Q: A histidine on one strand of the target, a MoaD/ThiS family protein from Betaproteobacteria, meets all three CDR loops of a starting nanobody.

The target is: MTINVRMILQPPLDSLANNSEYEQEIGNNCTVYGALRDICESYPRLREQLFQGEGLSPFIHIFLNGDLIPSERCKDKHLAEQDELCLLTAIRGG

The nanobody is: QVQLVESGGGLVQAGGSLRLSCTASGRSISDLLVAWFRQAPGKEREFLATVYGSSGATYYMDSVKGRFTISRDKGKNTVYLQMDSLKPEDTAVYYCTAGEASKSEWKYWGQGTQVTVSS

In silico complex, binder last:
């Protein structure tokens, strides 16, 4: 069983992948953490920005349907059909 | 500690514009992620847009994208919400909030400013 979620990579994260927005098909029990791991399988440079080892970088902010999700809750937060996951980084030339 | 003060709310006709201001004290907005929420009577608080005080990078909800613009002025330690093409549905109390850029939480809240859009 799969669900579709919308992934949004705000600049400069979008430059580390092929696109700034994705509709991504994932397993119906996938967590926020799992979805981030999945997209990084295809984009090693994106992985370097999102993760420090197995943990999420403290400089990444994650919004699920407009809700700011604490990084420690990402392994507990399950995604649902048509959820929107938006990633921002504090490290951007302005 | 950080204190946030909103201003700029008021009564405006549909189709009009307002600019809200959120001035921070106690810390530089360069260390903060700042956002605007709103709450209409009887409804849950709704996230609208956010900006990093340091980089100026932004994120908007679809409901306001293209009509609202969030920005900041580091010299005035102030974040703005420019609201254009206002609709009666935008009537709400608007809140400024902030969290530390190294944390994922909205820690500091303003008292809110009323925006009323008449038809």

How do they fit together?

A: The structures and binding changes here are all computational predictions, not measurements. With each chain numbered sequentially, not by an antibody scheme, that histidine is target H61, touched by binder L33, Y52, A101 and K103. Nearby, target F63 lies against binder F47, T50, Y59 and W106. Each candidate mutates the binder and is compared with the reference, the best design so far.

Q: What do T58I in CDR2 and A101I in CDR3 do?

A: The candidate ranks lower. Binder I58 makes a backbone hydrogen bond to target Q10, while I101 keeps its backbone bond to target H61 and reaches A90. These added contacts don't explain the decline.

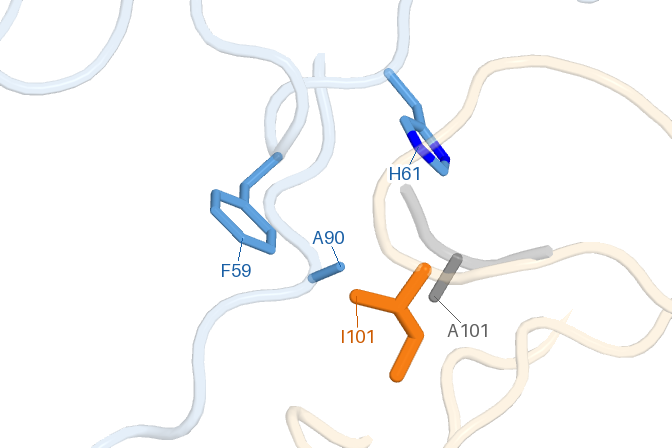
A101I beside target F59, H61 and A90, with the old side chain gray, the new one orange and target residues blue. Each close-up shows one of several predicted models, with close polar atoms joined by dashes; the text counts only contacts that most of the models share.

Q: And A57D in CDR2 with E105L in CDR3?

A: Computed binding goes down sharply, and no reliable pose emerges. Binder A57 has no lasting contact beforehand and E105 only grazes target L68, so their contacts offer little explanation.

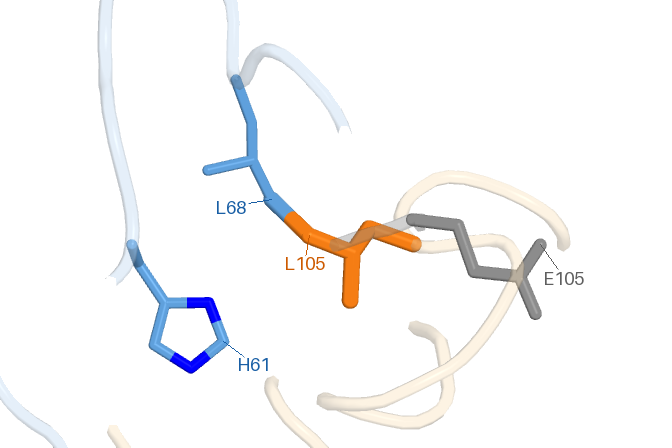
E105L with target H61 and L68.

Q: What about L33V in CDR1 with A57S?

A: This ranks far lower, with no dependable placement of the nanobody. Binder L33 rests on target H61, and the shorter valine may fail to reach it, though A57S could also be responsible.

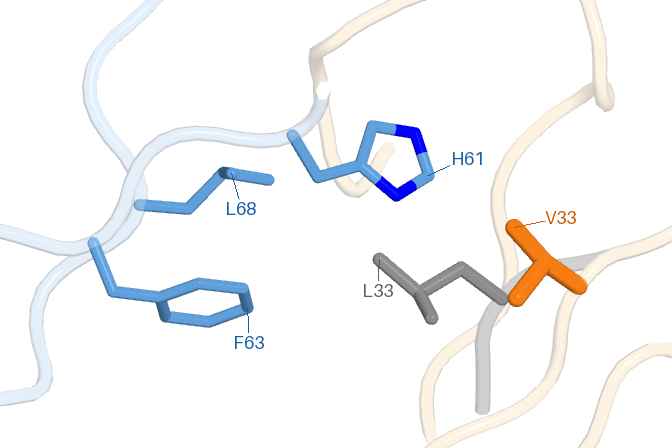
L33V near target H61, F63 and L68.

Q: How does S104P in CDR3 fare?

A: Predicted binding is weaker. Proline touches target L68 as serine does, and binder L33 and S102 gain contact with target F63 and F59, respectively. Proline may constrain the loop unfavorably, but the contacts show no clear cause.

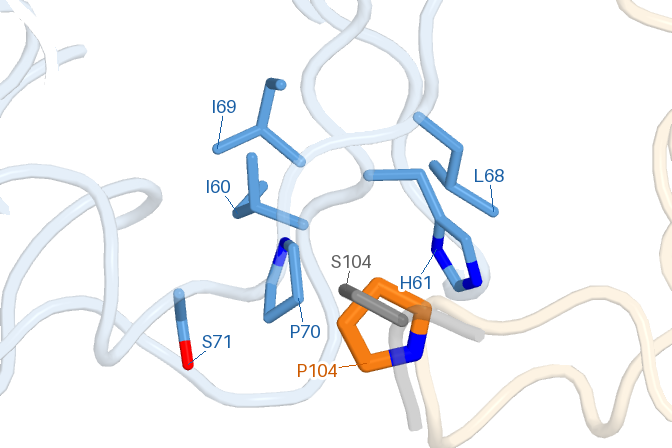
S104P among target H61, L68 and P70.

Q: Suppose Y52F in CDR2 comes with S104N?

A: The pair is predicted to be harmful. Binder F52 keeps the ring's packing against target H61, L88, T89 and A90 but loses the hydrogen bond to H61. Binder N104 bonds to that histidine and adds contact with target P70. The missing hydroxyl is a plausible cost, although neither mutation is isolated.

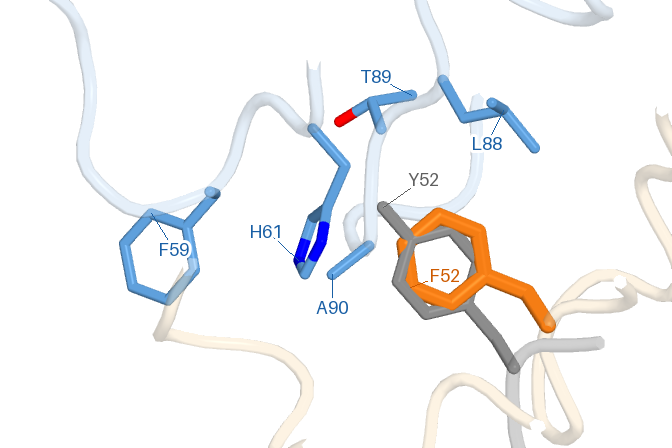
Y52F facing target H61, L88, T89 and A90.

Q: What happens with A101D and S102D in CDR3?

A: Computed binding goes up, and both enter the reference. Binder residue 101 trades its backbone bond to target H61 for contact with A90. Residue 102 goes from brushing target P58 to resting on F59. Neither aspartate forms a salt bridge, so the gain may reflect how the loop sits.

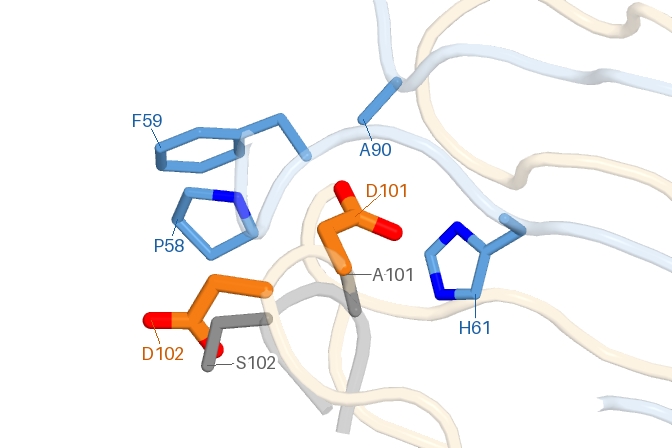
A101D and S102D with target P58, F59, H61 and A90.

Q: From there, what do G99A and D101I in CDR3 bring?

A: The candidate ranks higher and becomes the reference. Binder A99 lightly touches target L68, where glycine has no steady contact, and I101 covers target F59 as well as A90. A hydrophobic side chain plausibly suits these nonpolar neighbors. Still, I101 also appears in the lower-ranked pair with T58I, so it can't take sole credit.

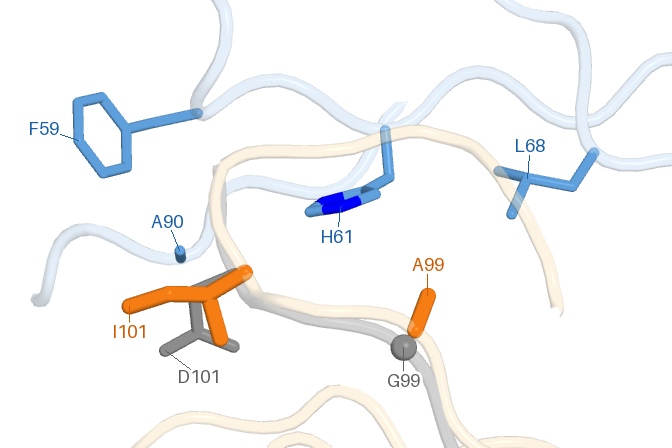
D101I and G99A beside target F59, L68 and A90.

Q: How about I101Y with S104D?

A: Predicted binding is much weaker. Binder Y101 keeps the same partners, but D104 leaves target L68 for P70 and the S71 backbone, ending up near target E72, which may repel it. Binder Y52 also loses a bond it has by now to the target T89 backbone, and binder Y59 loses contact with target L88.

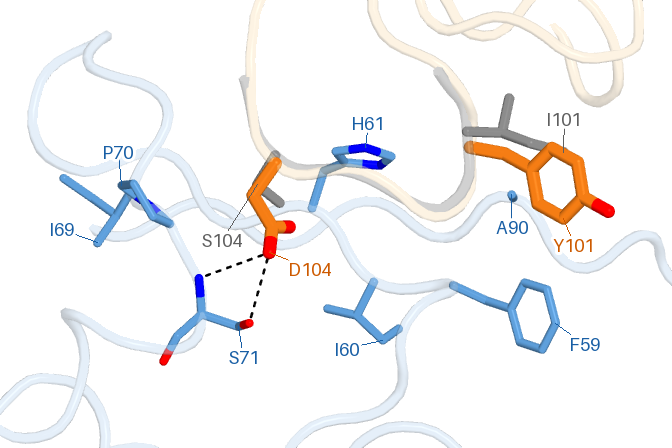
S104D and I101Y with target F59, P70, S71 and A90.

Q: And Y52F together with D102P?

A: That ranks far lower. Binder F52 loses hydrogen bonds to target H61 and the backbone of T89 and A90, along with its L88 contact. Binder residue 102 shifts from target F59 to P58. The hydroxyl again looks valuable, though proline may contribute to the drop.

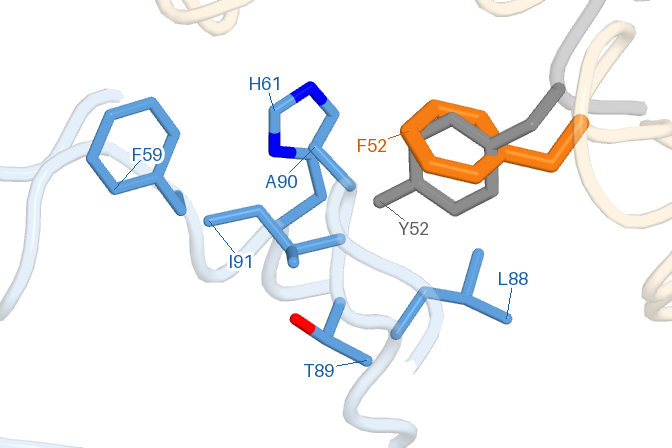
Y52F alongside target H61, L88, T89 and A90.

Q: What does A99F do alone?

A: It is predicted to be very harmful, leaving no trustworthy pose. Binder A99 only skims target L68, and there is probably no room for a ring at this point in CDR3.

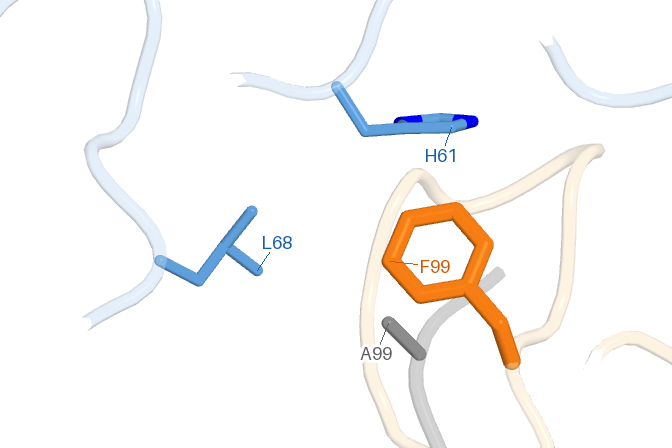
A99F near target H61 and L68.

Q: What about Y59F in the framework?

A: It is predicted to be harmless, ranking about the same, and the reference keeps tyrosine. The ring still lies against target F63, C86 and L88, while the hydrogen bond to target E84 disappears. That bond apparently adds little.

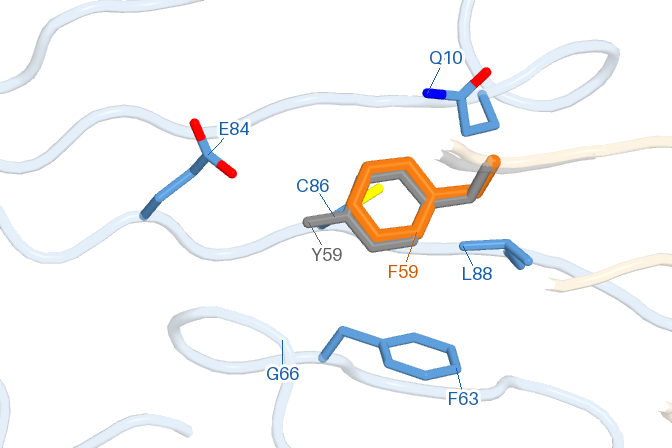
Y59F against target F63, E84, C86 and L88.

Q: And W106V in CDR3?

A: Computed binding falls steeply, and the pose becomes uncertain. Binder W106 spans target F63 and L68. Valine is also hydrophobic, but presumably too small to replace that broad aromatic surface.

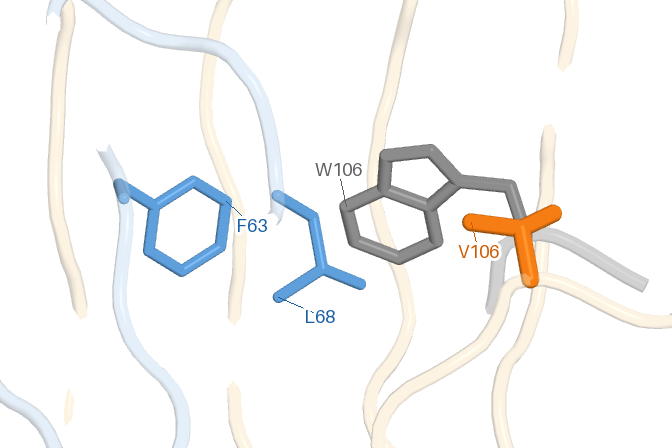
W106V with target F63 and L68.

Q: How do I101P and K103Y fare?

A: The candidate is predicted to bind more weakly. Binder P101 only grazes target F59 and A90, which isoleucine covers, while Y103 preserves the backbone bond to target H61. Binder E100 gains a backbone bond there too, but binder Y52 loses its bond to target T89, and binder Y59 leaves target L88. Looser packing may be the cost.

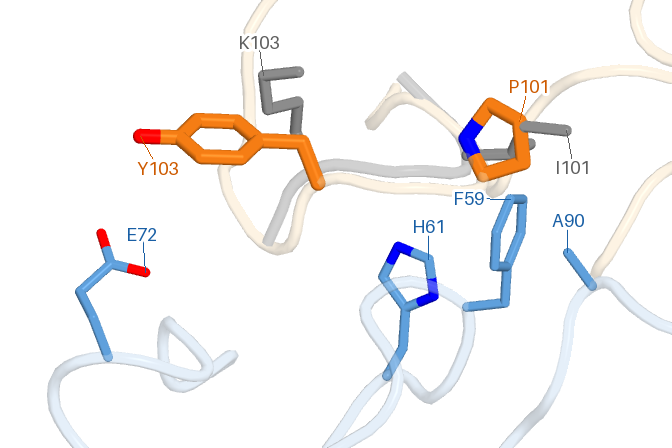
I101P and K103Y near target F59, H61 and A90.

Q: What does A57I change?

A: Predicted binding is stronger, so the reference takes it on. Where alanine makes no lasting contact, binder I57 lies against target Q10 and P11. This single mutation earns the credit, probably because the larger side chain buries more surface on that target loop.

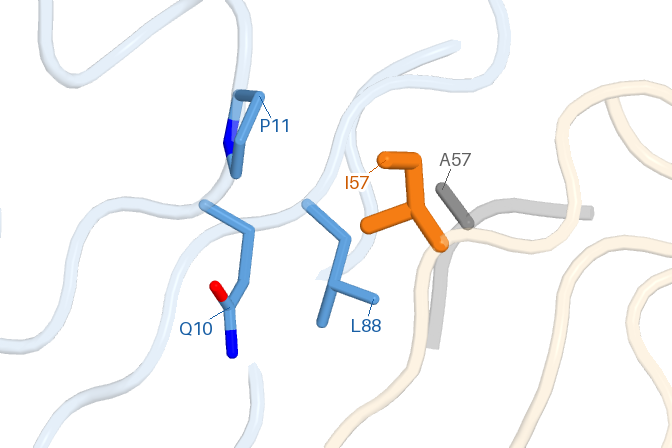
A57I beside target Q10, P11 and L88.

Q: What follows from T58P with S104Y?

A: The pair ranks much lower. Binder P58 retains a backbone bond to target Q10, but binder I57 loses its contact there. Binder Y104 leaves target L68 for P58, P70 and S71, and bonds to the target backbone at S57 and P58. The new contacts seem not to repay the displaced ones.

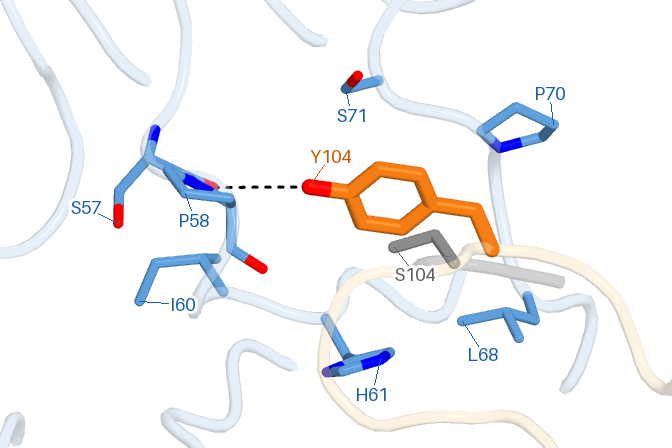
S104Y among target S57, P58, L68, P70 and S71.

Q: And Y52N with I57T?

A: Computed binding goes down a long way. Binder N52 barely reaches target T89 and A90, giving up the tyrosine's packing and hydrogen bonds. Binder T57 still touches target Q10 and bonds to the P11 backbone. Losing the ring is the likelier cause, though both positions change.

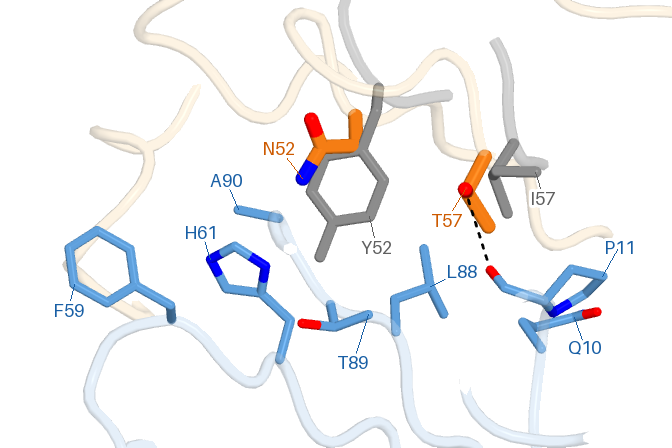
Y52N and I57T with target Q10, P11, H61, T89 and A90.

Q: What about T50L in CDR2 with E105Y?

A: This is predicted to bind far more weakly. Binder L50 still meets target F63, and Y105 hardly touches target L68. Binder I101 and S104 gain contacts, but L33 loses target F63 and Y52 loses its bonds to the target backbone. The bulkier leucine may displace its neighbors.

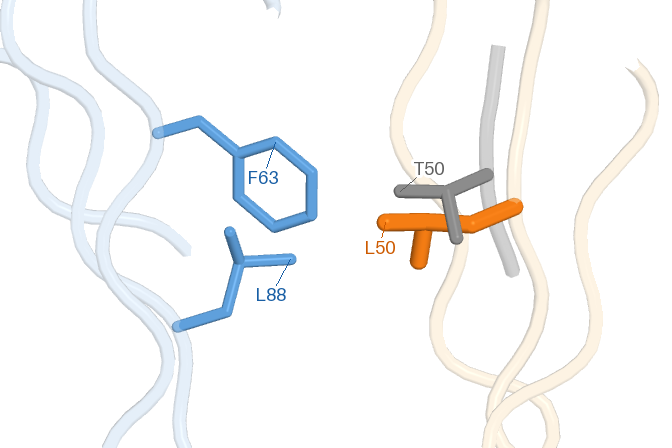
T50L next to target F63 and L88.

Q: How does I57M with D102S compare?

A: It ranks lower. Binder M57 keeps target P11 but loses Q10, while S102 stays on target F59. Packing also lapses between binder L33 and target F63, and between binder Y59 and target E84. Branched isoleucine may fit better than flexible methionine, but D102S could matter too.

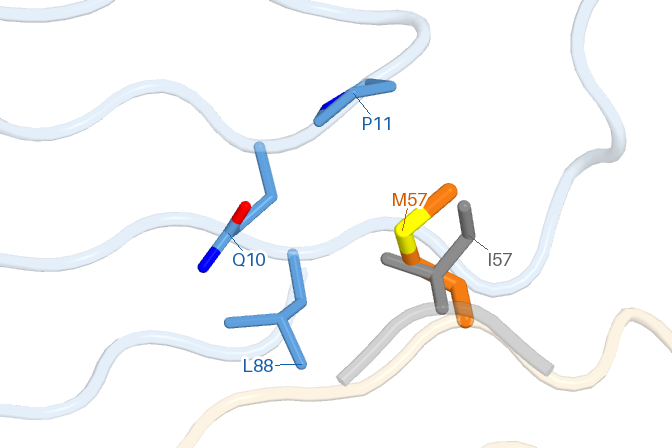
I57M beside target Q10, P11 and L88.

Q: And T58N?

A: Predicted binding is essentially unchanged, and the reference stays. Binder I57 loses contact with target Q10, yet N58 keeps the backbone bond to that residue, which needs no particular side chain.

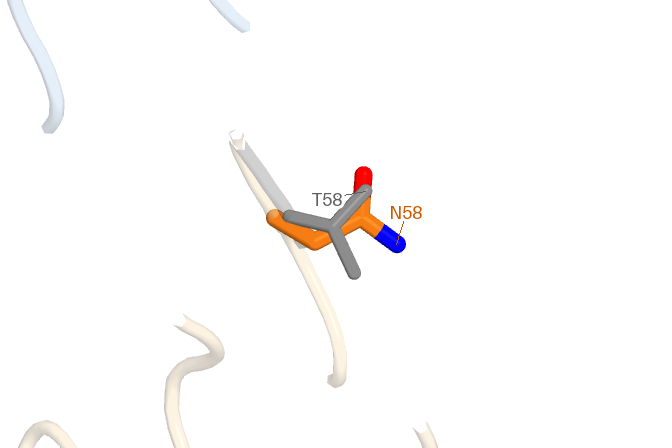
T58N, with no target residue close enough to draw.

Q: Which design ranks highest overall?

A: The one carrying A57I, G99A, A101I and S102D, which ranks far higher than the start and has a confidently predicted interface.

Its sequence is: QVQLVESGGGLVQAGGSLRLSCTASGRSISDLLVAWFRQAPGKEREFLATVYGSSGITYYMDSVKGRFTISRDKGKNTVYLQMDSLKPEDTAVYYCTAAEIDKSEWKYWGQGTQVTVSS

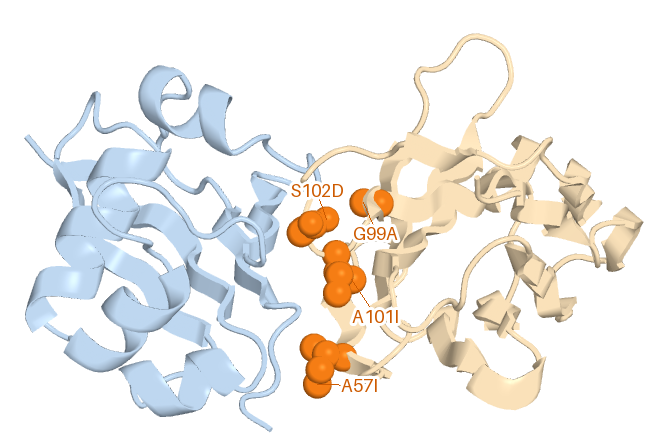
The final complex, with the target pale blue, the binder pale orange and side chains that differ from the start as orange spheres.

Q: What does this target want from a binder?

A: The predictions favor aromatic cover on its strands. Binder Y52 supplies a ring and hydrogen bonds around target H61, T89 and A90, while binder W106 spans target F63 and L68. Binder position 59 accepts tyrosine or phenylalanine, and L33, F47 and T50 complete the packing around target F63.

At the edges, they favor isoleucine at binder 57, against target Q10 and P11. They also favor a CDR3 with A99, I101 and D102, the latter two near target A90 and F59, though that evidence comes from paired mutations.

They disfavor a bulky ring at binder 99, a small replacement for W106 and, judging from pairs, any loss of Y52's hydroxyl or ring. Serine is the safest choice at binder 104, since every candidate replacing it ranks lower, even when new contacts appear.